# A nanobody on a mycobacterial STAS domain

The surface covered by the nanobody was formed by helical stretches and neighboring loops of a STAS domain-containing protein from Mycobacteriaceae. It placed nonpolar side chains beside polar groups able to form hydrogen bonds. All structures and binding effects described here, however plausible, were computed rather than measured.

Target sequence: MSLATGFPTDEPALPRERVRFATTTSARASVMIVTADGELDAANALSLGKHVEGELESASRLVVDLRGLEFFGVQGFSILHRINVMCSRYSVNWVVLAGTEVDRVLRVCDPDGGLPVANSMEAAVATVTRPPRSHLRLVTSR

Starting nanobody: EVQLVESGGGLVQAGGSLRLSCVASGITVSSNMLAWYRQPPGNERDWVATIFKGLIEYADSVKGRFTVSRDNAKNTLYLQMNSLEPEDTATYYCWDDFTWIWGQGTLVTVSS

Predicted structure:
Amino acid sequence: MSLATGFPTDEPALPRERVRFATTTSARASVMIVTADGELDAANALSLGKHVEGELESASRLVVDLRGLEFFGVQGFSILHRINVMCSRYSVNWVVLAGTEVDRVLRVCDPDGGLPVANSMEAAVATVTRPPRSHLRLVTSR
Amino acid sequence: EVQLVESGGGLVQAGGSLRLSCVASGITVSSNMLAWYRQPPGNERDWVATIFKGLIEYADSVKGRFTVSRDNAKNTLYLQMNSLEPEDTATYYCWDDFTWIWGQGTLVTVSS
């Protein structure tokens, strides 16, 4: 919250925005799905965090779908960690739906599996809609 | 208490080189996500480079000219800046992403 975001152009030009976000909501499952496409690097990674933060007040279940990313930089991992902290604070069940780029970074940055990750939308939805179990909580939390 | 103290800034002619240091206390340079940012006069703070574990990433504007390294024994992060250009003029900040602590900054002025 203390971090200012700069928008160095007043044009709505796409050359400076290399990533797009979209939010959809499954009314039946009450699952919020935030999707990112393009390239997420340090110049735009904060915008993912702000996009998710703006949605968390009305969600109890969140999927962050990153399979469409062509690049995922190490600052993206920092944003996922901040999302993890926010979701814990707001009691939101959440998961990252990872693709190849995200998996590569998480192998280095999250070797102990501290972040909740799924590899298909079906698994992601199942994870965030499942009632808490002591076994699942032990596996996903440290 | 976490502290980051930058040093090594100064006046340098275009084409020159400069090495910045960031001495950390209260955190371990080898285990935290650390970054260099810079703030040109009158502008927003811009990302320069990030190091975390085995990954090092650079902004496009500095790739090939700037190199991040660290000395774990001295708990110090470095930024080696080569082929400096006037647009590199800025206050350079060290940032620890885990604690959200900034250093005080060190001024680099590149003259033509």

Numbering is sequential along each chain rather than by antibody convention. In the starting model, the binder's CDR2 residues F52 and L55 lay against a nonpolar patch comprising target V74, F77, V105, V108 and C109. Binder T50, E57 and D97 hydrogen-bonded to target Q75, the V74 backbone and S78, respectively. The starting nanobody served as the initial running best.

## V29I and F52H

Carrying V29I and F52H, the binder was predicted to bind far worse than the running best. V29, in CDR1, had made no steady contact, whereas F52 had rested on target V74, F77 and C109. No reliable pose emerged. Polar histidine may have suited that patch poorly, although the swaps were not separated.

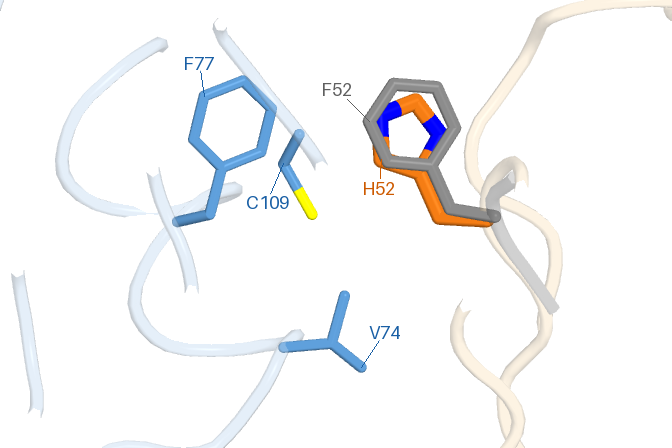
F52H beside target V74, F77 and C109, with the old side chain gray, the new one orange and target residues blue. The close-ups each come from a single predicted structure, whose polar contacts are dashed; a bond that most other predictions lack is treated as absent in the text.

## F52V

F52V alone probably made a much worse binder, and the complex could not be modelled with confidence. Valine is nonpolar but probably too short to span target V74, F77 and C109 as the ring had.

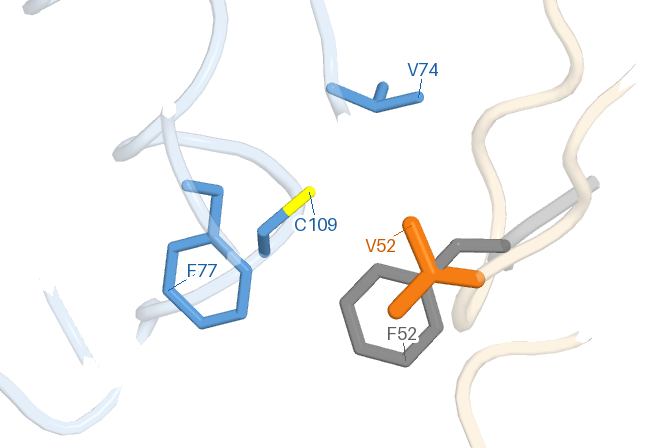
F52V with target V74, F77 and C109.

## L55G and D97S

Introduced together, L55G and D97S severely compromised the predicted affinity and left the pose uncertain. Glycine removed the side chain covering target V74, V105 and V108, while serine shortened and neutralized the CDR3 partner of target S78. Either loss could have mattered.

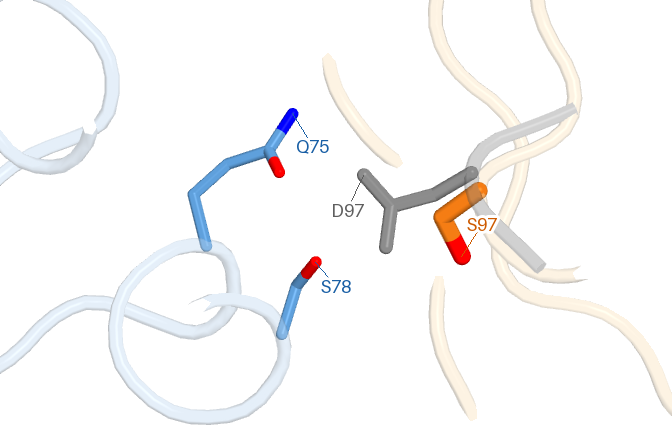
D97S laid onto the earlier pose, near target Q75 and S78.

## T50Y and L55R

T50Y with L55R made the binder bind far worse in the prediction, with no dependable pose. Tyrosine may have crowded the site where T50 had touched target V74 and bonded to Q75. Arginine, replacing leucine, would have brought charge to the target's valines.

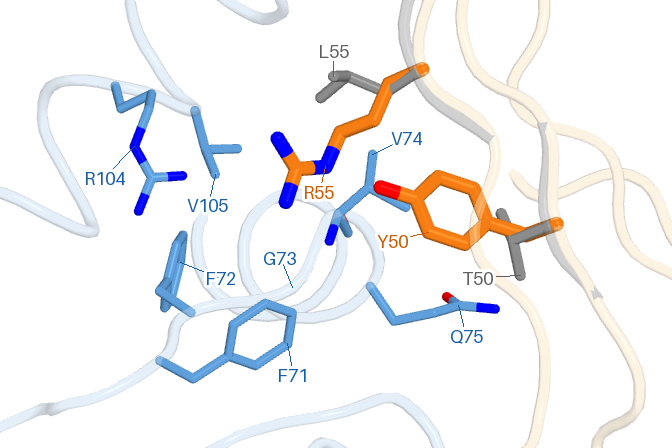
T50Y and L55R laid onto the earlier pose, near target V74, Q75, R104 and V105.

## N32Q and G54T

Following N32Q and G54T, the binder was expected to bind more strongly. Position 32, in CDR1, made no steady contact before or after, and position 54, in CDR2, only grazed target V108 in both forms. Elsewhere, binder Y37 gained a hydrogen bond to target Q75, but the swapped residues' own contacts did not explain the improvement. This design became the running best.

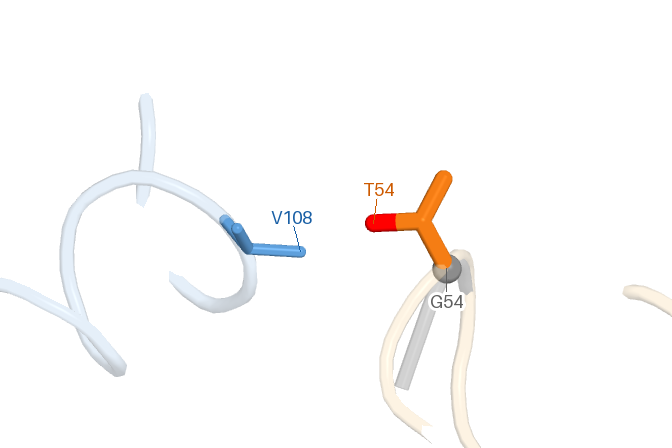
G54T beside target V108.

## F52W and L55E

The computed effect of F52W with L55E was strongly unfavorable, and no convincing pose remained. Tryptophan may have been too bulky for phenylalanine's place on target V74, F77 and C109. Glutamate would have set a charge, costly to bury, where leucine had covered V74 and V108.

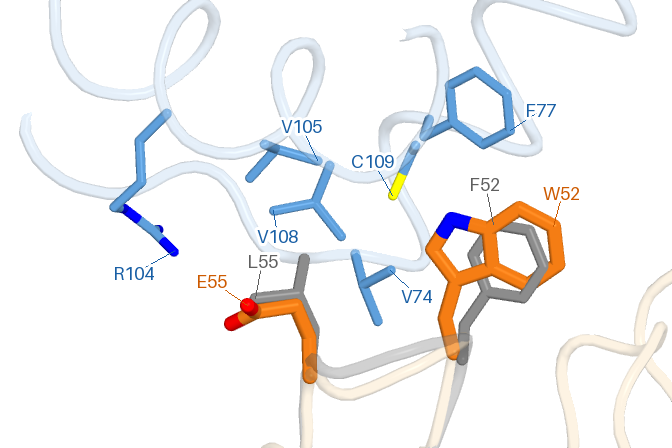
F52W and L55E laid onto the earlier pose, near target V74, F77, V108 and C109.

## F52L and E57M

Carrying F52L and E57M, the binder fell far below the running best in predicted binding, its placement unresolved. Leucine gave up the flat ring at 52. E57 had lain against target G73 and V74 and bonded to the V74 backbone, a role for which methionine is poorly equipped.

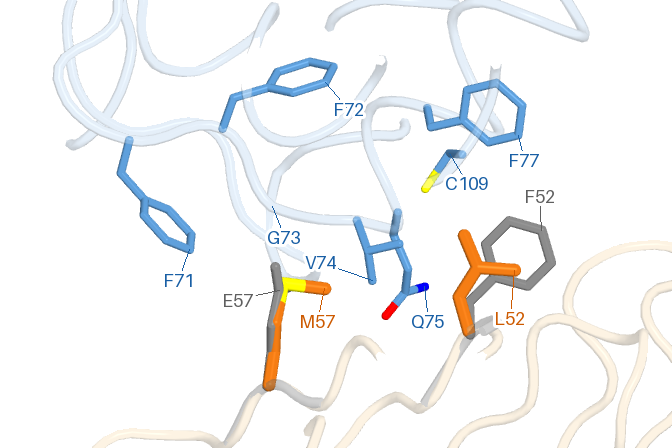
F52L and E57M laid onto the earlier pose, near target G73, V74, F77 and C109.

## T50S and E57W

T50S with E57W probably produced a much poorer binder, for which no trustworthy pose was found. Serine kept a hydroxyl that might have reached target Q75, but lacked threonine's methyl group. Tryptophan replaced the carboxylate beside the target's V74 backbone with a large ring, perhaps the greater disturbance.

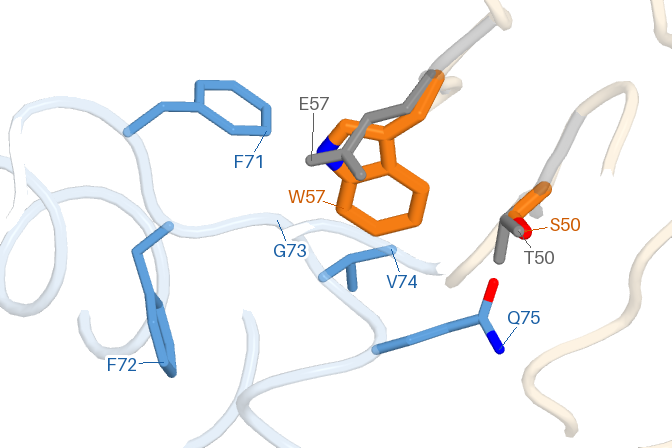
T50S and E57W laid onto the earlier pose, near target G73, V74 and Q75.

## L55F

Introduced alone, L55F improved the predicted affinity. Leucine had touched target V74 and V108 in the running best, and phenylalanine reached V105 and C109 as well, suggesting that its broad face filled the patch more completely. Binder K53 also gained contact with target C109, and framework W47 with target D41 and A43. The Y37 hydrogen bond and T50's contact with V74 were lost. L55F was carried forward.

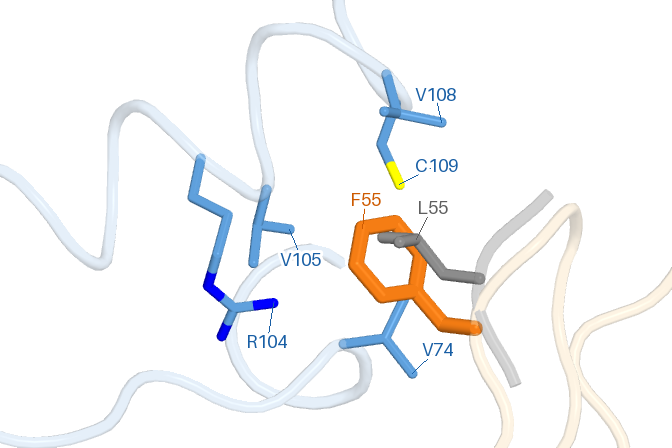
L55F with target V74, V105, V108 and C109.

## K53L and F55L

K53L with F55L made the modelled binding far worse. Position 53 kept target V108 but lost C109, and position 55 withdrew from V105 and C109. Binder W47 lost target D41 and A43, although T50 regained V74. This largely undid the packing gained with phenylalanine, leaving the share due to K53L uncertain.

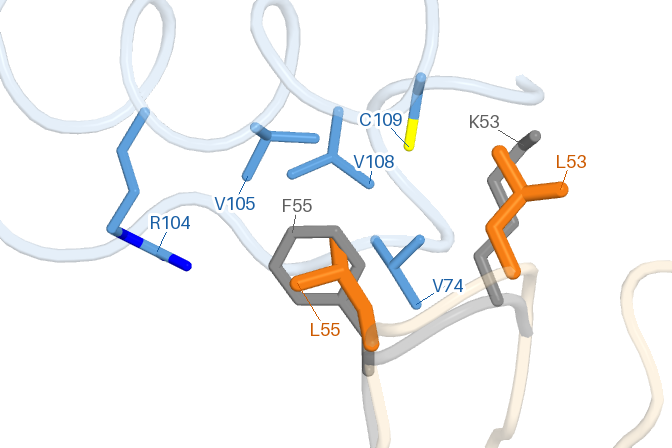
K53L and F55L with target V74, V105, V108 and C109.

## K53Y and F55M

Following K53Y and F55M, the binder was expected to bind much more weakly, and its position became uncertain. Tyrosine replaced a flexible, charged chain lying along target V108 and C109. Methionine kept position 55 nonpolar but may have covered the patch less well than a rigid ring.

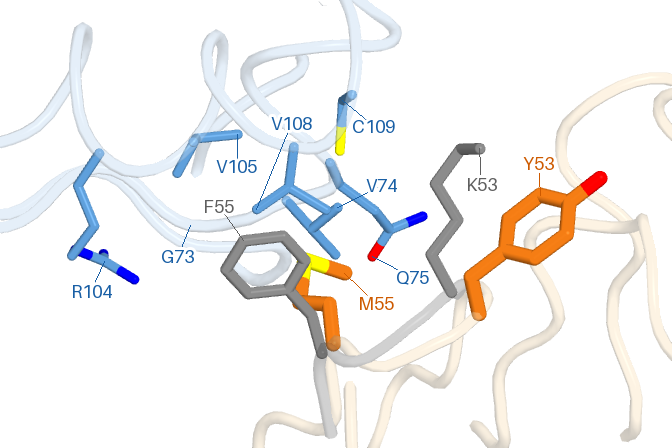
K53Y and F55M laid onto the earlier pose, near target V74, V105, V108 and C109.

## F52I

The predicted effect of F52I was strongly unfavorable, without a credible pose. Like valine, isoleucine branches close to the backbone and lacks a flat face. Hydrophobicity alone appeared insufficient against target V74, F77 and C109.

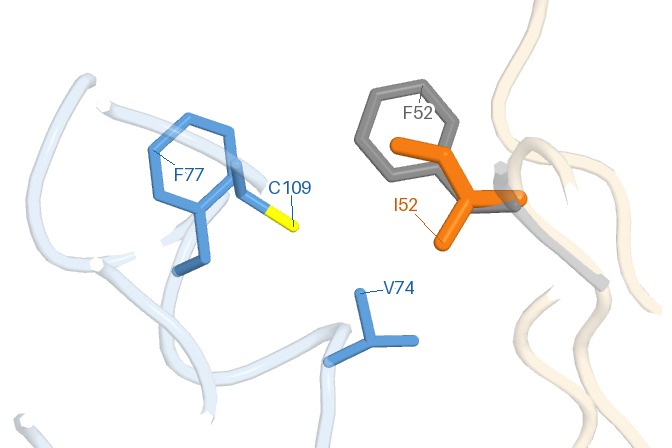
F52I laid onto the earlier pose, near target V74, F77 and C109.

## F55V

Carrying F55V, the binder was computed to bind far worse than the running best. Valine retained target V74 and V108 but missed V105 and C109, and the contacts that binder W47 and K53 had gained with L55F disappeared. The Y37 bond to target Q75 and T50's contact with V74 returned, apparently too little to offset the lost coverage.

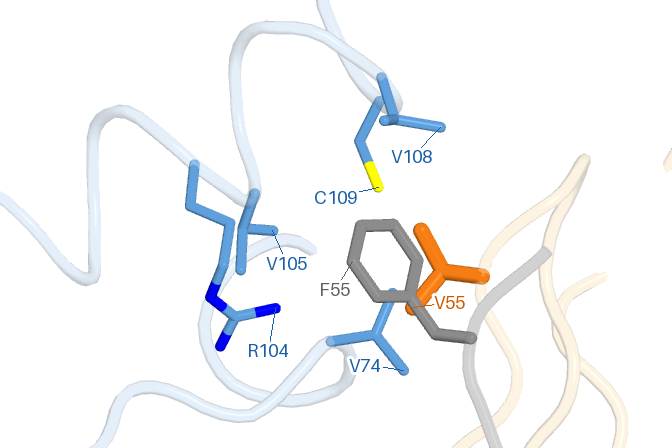
F55V with target V74, V105, V108 and C109.

## D97N and W100R

D97N with W100R, both in CDR3, probably made a far worse binder, and no pose could be assigned confidently. In the running best, D97 hydrogen-bonded to target Q75, S78 and R82 and formed a salt bridge with R82, while W100 rested on target F7, P8 and R82. Removing a negative charge and adding a positive one may have turned attraction to R82 into repulsion.

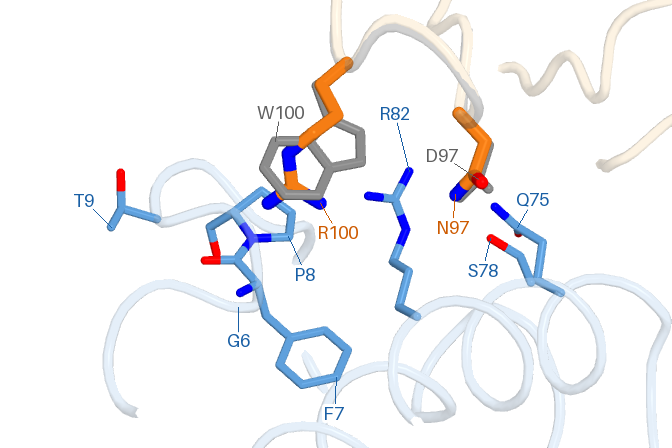
D97N and W100R laid onto the earlier pose, near target F7, Q75, S78 and R82.

## F52Y and W100D

Introduced together, F52Y and W100D improved the predicted affinity. Tyrosine preserved the six-membered ring and its contacts with target V74, F77 and C109. Aspartate gave up tryptophan's packing on target F7, P8 and R82 and merely brushed T5 and G6. These contacts did not explain the gain, and neither swap could be credited alone. Both were kept.

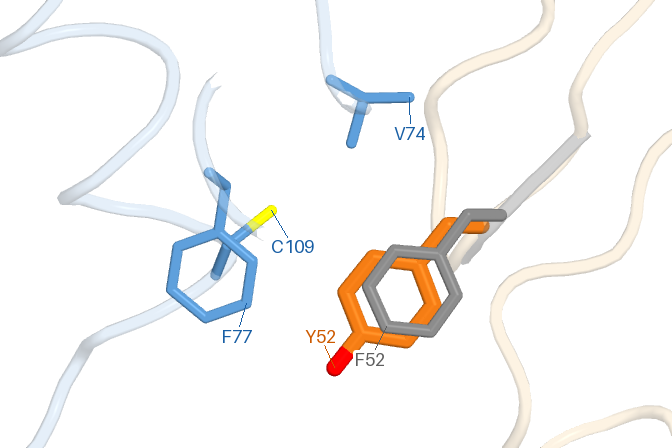
F52Y with target V74, F77 and C109.

## The resulting nanobody

The best design overall carried N32Q, F52Y, G54T, L55F and W100D. It was predicted to bind far better than the starting nanobody, with a confidently modelled interface.

Final sequence: EVQLVESGGGLVQAGGSLRLSCVASGITVSSQMLAWYRQPPGNERDWVATIYKTFIEYADSVKGRFTVSRDNAKNTLYLQMNSLEPEDTATYYCWDDFTDIWGQGTLVTVSS

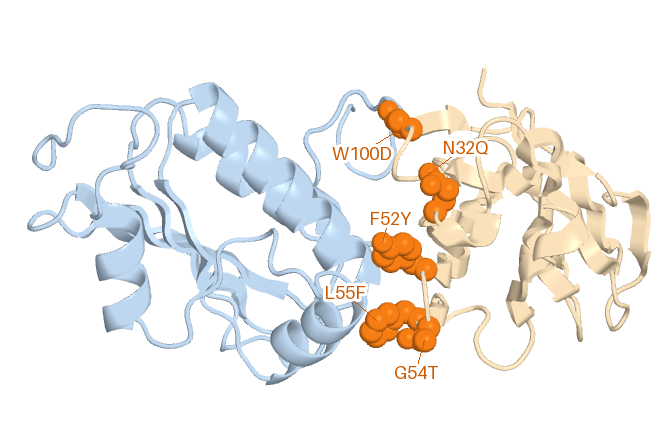
The final complex, with the target pale blue, the binder pale orange and side chains differing from the start as orange spheres.

## What the target favored

The predictions favored six-membered aromatic rings in CDR2: phenylalanine or tyrosine at binder position 52, against target V74, F77 and C109, and phenylalanine at 55, across V74, V105, V108 and C109. Around these rings, the best model retained hydrogen bonds from binder T50 to target Q75, K53 to the V108 backbone, E57 to the V74 backbone and D97 to S78. Those positions were changed only in paired swaps, so their individual importance remained uncertain. Binder M33 and W47 added packing, and D60 formed a salt bridge with target R18, whereas tryptophan at 100 appeared dispensable.

The predictions argued most clearly against branched aliphatic side chains at 52 and 55. With less certainty, they also disfavored histidine or tryptophan at 52, charge at 55, bulky replacements at 50 or 57, and a more positive CDR3 near target R82.